# Editing a minibinder against a hemerythrin domain

The surface this binder covers lies mostly on helices of a hemerythrin domain-containing protein from Chitinilyticum and extends onto its N-terminal loop.

Target sequence: MKRSPELIHFSREHHPALVLAKRIQRAQDGDLDALLPSAAFLDELERHFAAEEAQFALQLGGLAQLASRFNAEHASLRALMHKLHAGDVTALPEFGLLLEAHVRFEERELFPALEADVDGETGFFNSLLNRQGKSPGSAGVAVEV

Starting minibinder, 63 residues: QPKSAAELLAEAEAALEEAKRKGKVSESTYRYYKDGLKEIMKDDSEENRREDNKGFLYIMYSL

This is the structural model for those sequences.
Amino acid sequence: MKRSPELIHFSREHHPALVLAKRIQRAQDGDLDALLPSAAFLDELERHFAAEEAQFALQLGGLAQLASRFNAEHASLRALMHKLHAGDVTALPEFGLLLEAHVRFEERELFPALEADVDGETGFFNSLLNRQGKSPGSAGVAVEV
Amino acid sequence: QPKSAAELLAEAEAALEEAKRKGKVSESTYRYYKDGLKEIMKDDSEENRREDNKGFLYIMYSL
């Protein structure tokens, strides 16, 4: 499998986000109320963004265009999440579109660029991390939906 | 030749069944994942369906 141990837990958290985003996009206008994310889901998504920002900070310093899009989309999603926390279902159509676009950006463009940098410098370190069992587990998502 | 979305779905479903058999996912998580795979397959783009099923396989192998 191509997803590195340092990134797989973020990809795990992307799955429920993508499923929700697709449901929102397909919903009839009268059905959107039922798709308002729980406060727990929104809090986990905020923790997901914060963890990505912390983990990628140094690598993004060398990836200016990816860093710009990454940070801009997190800011836009956070603004929408603030509205959703307040129960504003009118934020859902834009949230669903942006959330899918953001997940696809990370999975198709950002994560491969992060992995290419690590693979080019750090094959020894990746092997060492795997032997120490420090690869992230499935924590964080906790999407006991 | 890359696997089709349908071939990757079959692999994803098999991996999910195995994760359930091994006790790696709860019954509620299993149902959520199985329903999520159905949602993914509704996407009009073969490439989106392929990538999303492959991403799900990565998740299952990480359990």
């Amino acid at each position: 499998m191509k997803r590195s141990p340092e990134l797989i837990h973020f990809s795990r958290e992307h799955h429920p986000a993508l499923v929700l985003a697709k449901r929102i996009q397909r919903a009839q206008d009268g059905d959107l109320d039922a798709l308002l994310p729980s406060a727990a889901f929104l809090d986990e998504l905020e923790r997901h963004f914060a963890a990505e920002e912390a983990q990628f900070a140094l690598q993004l310093g060398g990836l200016a265009q990816l860093a710009s899009r990454f940070n801009a989309e997190h800011a836009s999603l956070r603004a929408l999440m603030h509205k959703l926390h307040a129960g504003d279902v009118t934020a859902l159509p834009e949230f669903g579109l942006l959330l899918e676009a953001h997940v696809r950006f990370e999975e198709r463009e950002l994560f491969p660029a992060l992995e290419a940098d690590v693979d080019g410098e750090t094959g020894f370190f990746n092997s060492l991390l795997n032997r120490q069992g420090k690869s992230p587990g499935s924590a964080g998502v906790a999407v006991e939906v | 030749q890359p696997k089709s979305a349908a071939e990757l779905l079959a692999e994803a479903e098999a991996a999910l069944e195995e994760a359930k058999r091994k006790g790696k996912v709860s019954e509620s998580t299993y149902r959520y994942y199985k329903d999520g795979l159905k949602e993914i397959m509704k996407d009009d783009s073969e490439e989106n369906r392929r990538e999303d099923n492959k991403g799900f396989l990565y998740i299952m192998y990480s359990l």

All structures and effects on binding here are computed, not measured. Each trial edits the template, meaning the best binder so far, and is compared with it. Edits carry forward only where stated.

## Trial 1

Does Y33L+L57Y make this a better binder?

Prediction: No, a far worse one. In binder helix 2, Y33 rests against target H15, whereas leucine finds no steady partner. Position 57, in helix 3, makes no lasting contact either way. Losing the aromatic ring may matter, but the edits are not separated.

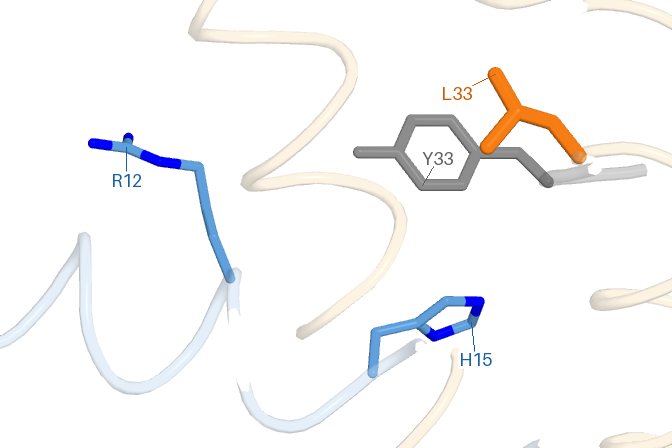
Y33L near target R12 and H15, with the old side chain gray, the new one orange and target residues blue. Throughout, dashed lines are the polar contacts of just the one model drawn; only those that persist from model to model count as bonds in the text.

## Trial 2

What is the effect of Y61W on binding?

Prediction: Neutral. Neither ring at this helix 3 position steadily engages the target, and small gains and losses of packing elsewhere appear to cancel.

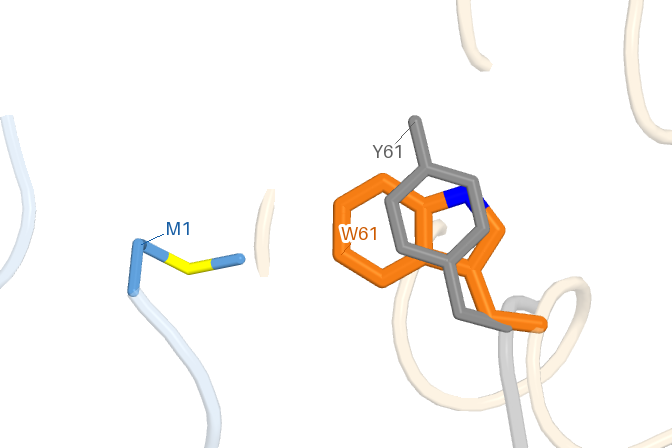
Y61W with target M1.

## Trial 3

Does K42P+L63Q weaken or strengthen the association?

Prediction: It weakens it greatly. Binder loop residue K42 lies against target R26 despite their like charges, and terminal L63 grazes target R12. The variant cannot be placed reliably. Proline may distort the loop, though either edit could be responsible.

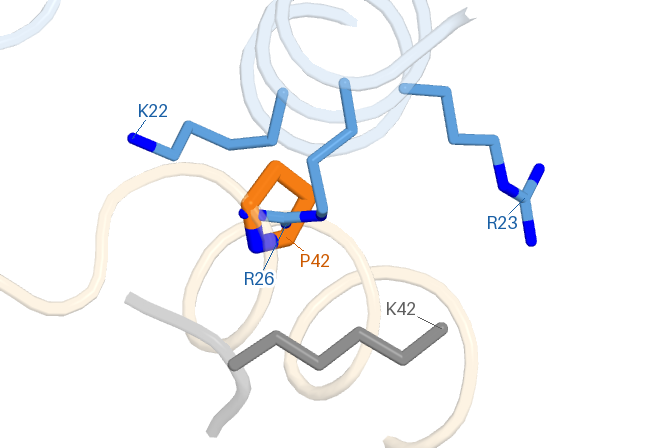
K42P on the template's pose, with target K22, R23 and R26.

## Trial 4

Is the D43L version a better binder than the template?

Prediction: No, it is a far poorer one. Binder loop residue D43 forms salt bridges with target K22 and R104, close to target E100. Leucine cannot pair with these charges, which may explain why no dependable binding arrangement emerges.

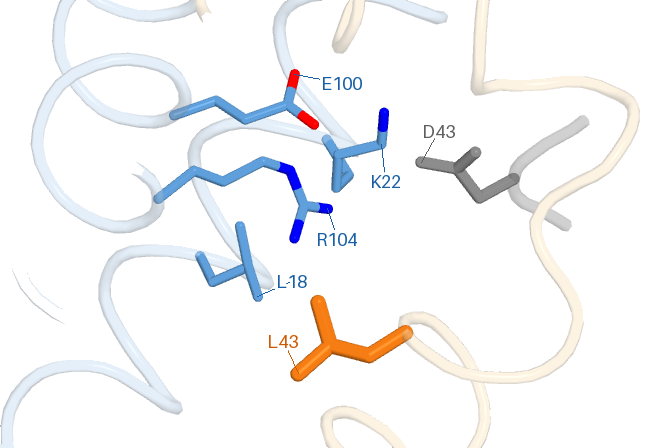
D43L on the template's pose, with target L18, K22, E100 and R104.

## Trial 5

Would you expect Y33W to loosen the binder's hold?

Prediction: Yes, it loosens. Tryptophan loses tyrosine's contact with target H15, and salt bridges from binder E39 to target R23 and binder D43 to target R104 also disappear. With both leucine and a larger ring missing the histidine, tyrosine's particular shape seems to suit this spot.

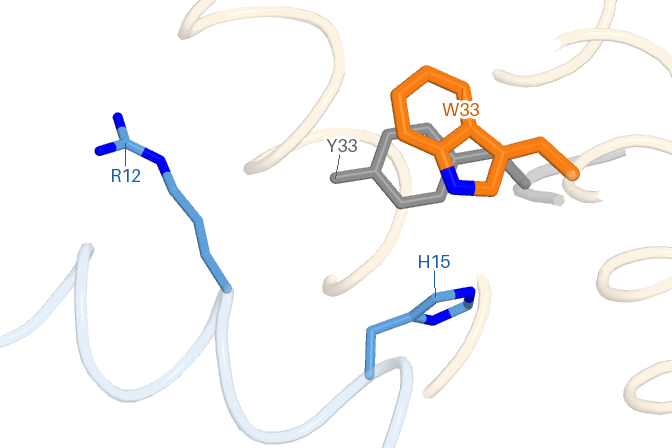
Y33W with target R12 and H15.

## Trial 6

Does G36S make this a better binder?

Prediction: Yes, it does. Glycine in helix 2 only brushes target H15 and V19. Serine nestles against H15 and hydrogen-bonds to it, and binder I40 now meets it too. A small polar side chain plausibly fills a gap, outweighing binder D43's lost contacts with target K22 and R104. G36S joins the template.

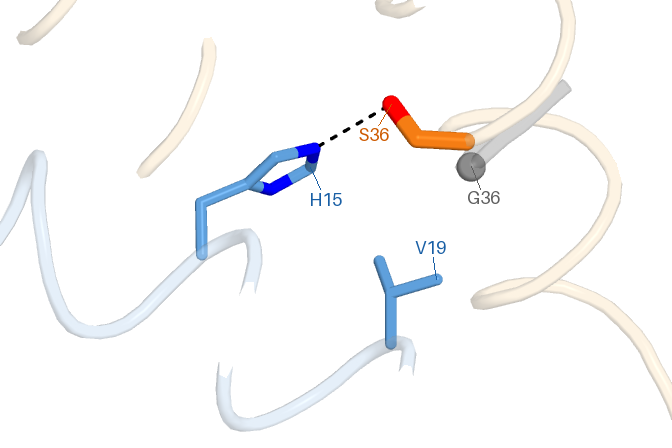
G36S with target H15 and V19.

## Trial 7

What is the effect of I40E+D52Y on binding?

Prediction: Strongly negative. In the template, helix 2 residue I40 touches target H15, and helix 3 residue D52 forms a salt bridge with target R104. The variant's placement is uncertain. Adding charge at a packing position or removing the bridge could each be costly.

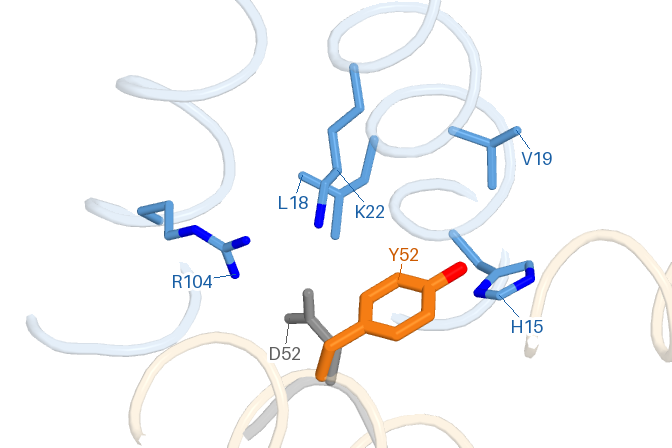
D52Y on the template's pose, with target H15, L18, V19, K22 and R104.

## Trial 8

Does E39K weaken or strengthen the association?

Prediction: It weakens it sharply. From binder helix 2, E39 lies across target V19 and pairs with target R23 and R26. Lysine would face those arginines with a like charge, and no credible complex results.

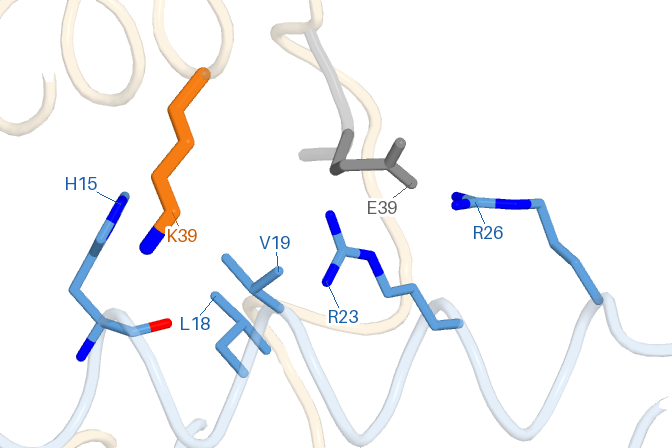
E39K on the template's pose, with target V19, R23 and R26.

## Trial 9

Is the E39Q version a better binder than the template?

Prediction: No, it is much poorer. Glutamine keeps roughly glutamate's shape but cannot form the salt bridges to target R23 and R26, and the binder finds no reliable position. Since a neutral replacement also fails, the negative charge itself probably matters.

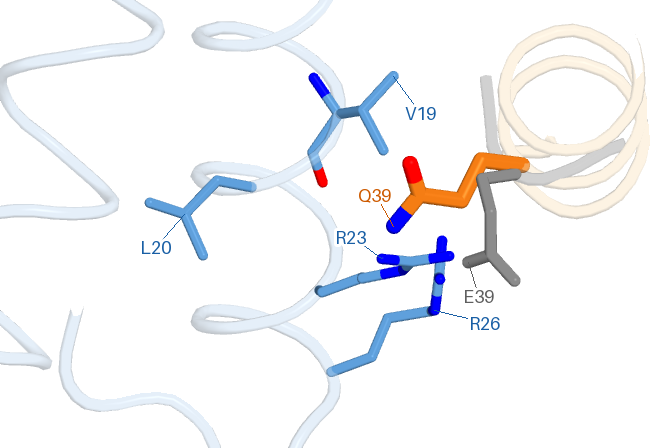
E39Q on the template's pose, with target V19, L20, R23 and R26.

## Trial 10

Would you expect Y58E to loosen the binder's hold?

Prediction: No, it tightens it. Tyrosine in helix 3 leans on target M1 and K2 and hydrogen-bonds to the M1 backbone. Glutamate stays against K2 and bonds to the backbone of target R3 instead. An acid likely suits this basic stretch, although no salt bridge appears. Y58E is carried forward.

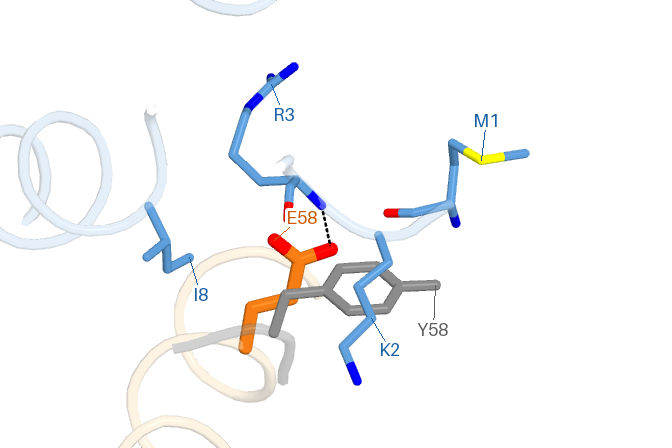
Y58E with target M1, K2, R3 and I8.

## Trial 11

Does G55N make this a better binder?

Prediction: No, a far worse one. Binder G55, in helix 3, has no steady target contact, and the variant has no trustworthy placement, so contacts do not explain the result. There may be too little room for asparagine.

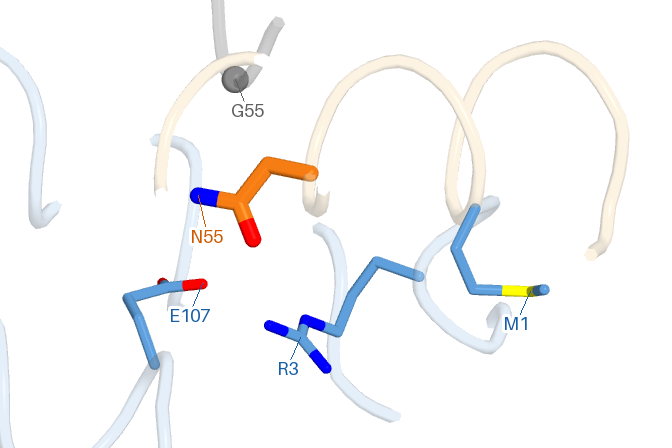
G55N on the template's pose, with target M1, R3 and E107.

## Trial 12

What is the effect of K42E+D52L on binding?

Prediction: Strongly negative. K42E would relieve the like-charge contact with target R26, while D52L removes the salt bridge to target R104. No well-defined complex emerges. Both variants lacking binder D52 fare badly, which points to that bridge, but neither isolates it.

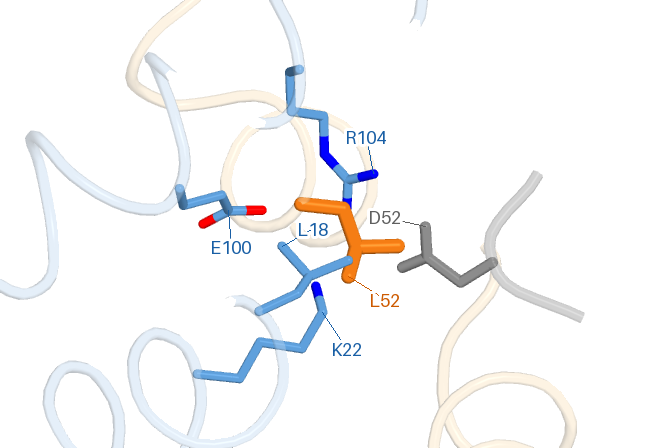
D52L on the template's pose, with target L18, K22, E100 and R104.

## Trial 13

Does D35E+L57I weaken or strengthen the association?

Prediction: It strengthens it. Binder D35, in helix 2, only skims target R23, and neither new side chain holds a steady contact. Elsewhere, binder I59, S62 and L63 gain packing against target S11, I8 and R12, respectively. The benefit may come indirectly from better seating of helix 3, with neither edit creditable alone. Both enter the template.

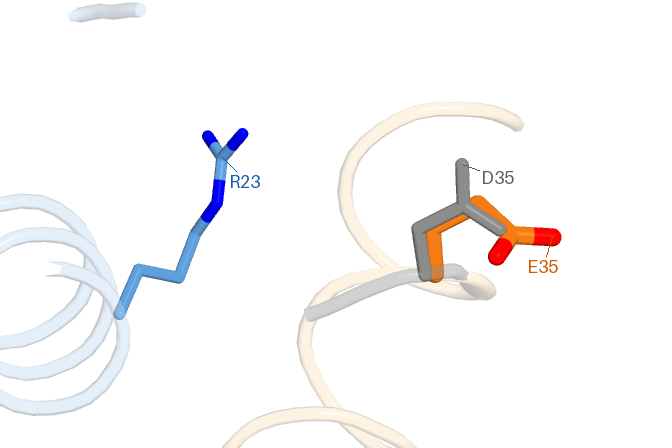
D35E with target R23.

## Trial 14

Is the D44E version a better binder than the template?

Prediction: No, they are on par. In this template, binder loop residue D44 bridges to target K22 and R104 but sits near acidic target E100. Glutamate keeps none of these contacts, so lost attraction may be offset by relieved repulsion. D44 stays.

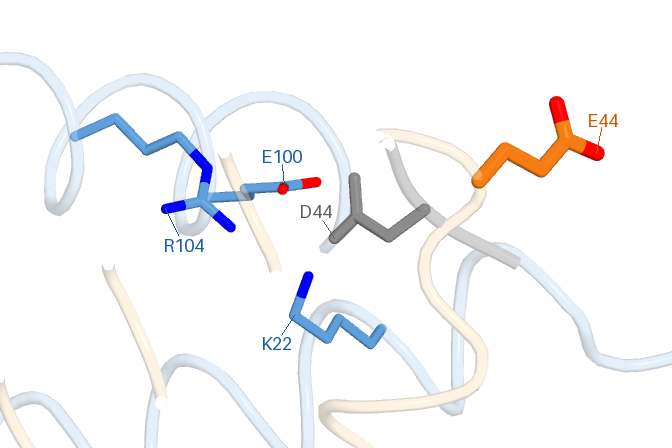
D44E with target K22, E100 and R104.

## Trial 15

Would you expect E58R to loosen the binder's hold?

Prediction: Yes, it loosens greatly. Arginine gives up glutamate's contacts with target K2 and R3 and scarcely reaches target I8. The binder shifts, and its E51 loses a salt bridge to target R108. Glutamate outperforms tyrosine here while arginine does badly, consistent with the target's basic N-terminus favoring negative charge.

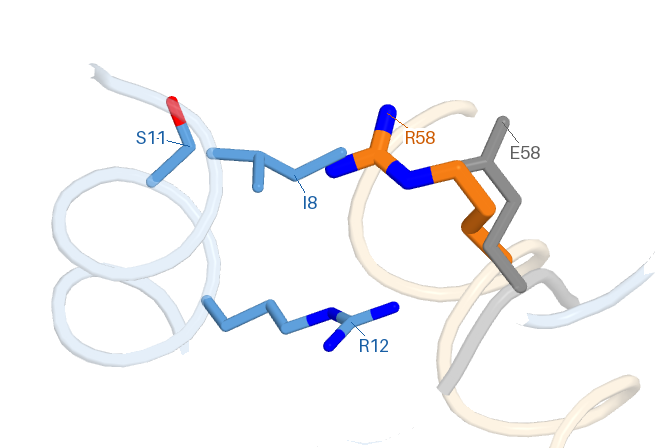
E58R with target I8, S11 and R12, the old binder laid onto the new pose.

## Trial 16

Does N48R make this a better binder?

Prediction: No, a much worse one. Binder N48, in helix 3, sits against target R104 and hydrogen-bonds to target R108. The variant cannot be positioned with confidence, probably because another arginine crowds and repels that pair.

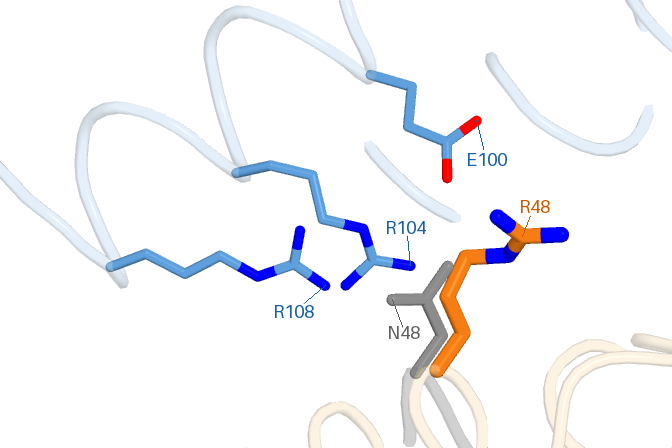
N48R on the template's pose, with target E100, R104 and R108.

## What this target wants

The best design carries D35E+G36S+L57I+Y58E and is predicted to bind far better than the start, with a confidently modelled interface.

Final sequence: QPKSAAELLAEAEAALEEAKRKGKVSESTYRYYKESLKEIMKDDSEENRREDNKGFIEIMYSL

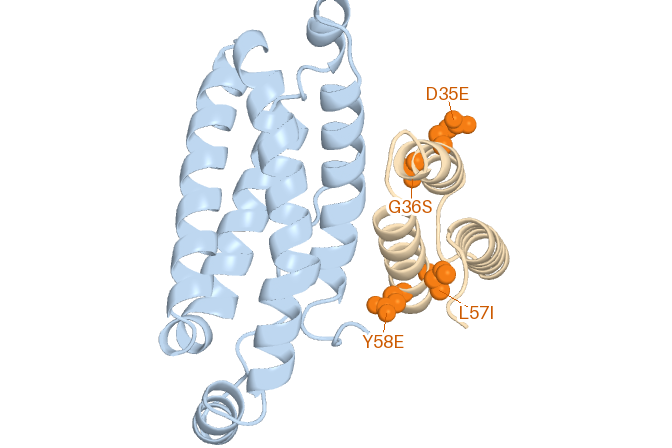
The final complex, with the target pale blue, the binder pale orange and side chains that differ from the start as orange spheres.

The predictions favor acidic and polar side chains facing the target's basic residues. Binder position 39 prefers glutamate opposite target R23 and R26, and position 58 prefers glutamate beside target K2 and R3. Binder N48, E51 and D52 engage the patch around target R104 and R108, although E51 is untested and D52 changes only alongside other edits.

Around target H15, they favor a close fit: tyrosine at binder position 33 and a small hydrogen-bonding serine at 36, with binder I40 and F56 adding hydrophobic packing. The binder's C-terminal end covers target I8, S11 and R12.

They disfavor positive charge at binder positions 39, 48 and 58, glutamine at 39, tryptophan at 33, leucine at 43 and asparagine at 55. Conservative edits at binder positions 44 and 61 make little predicted difference.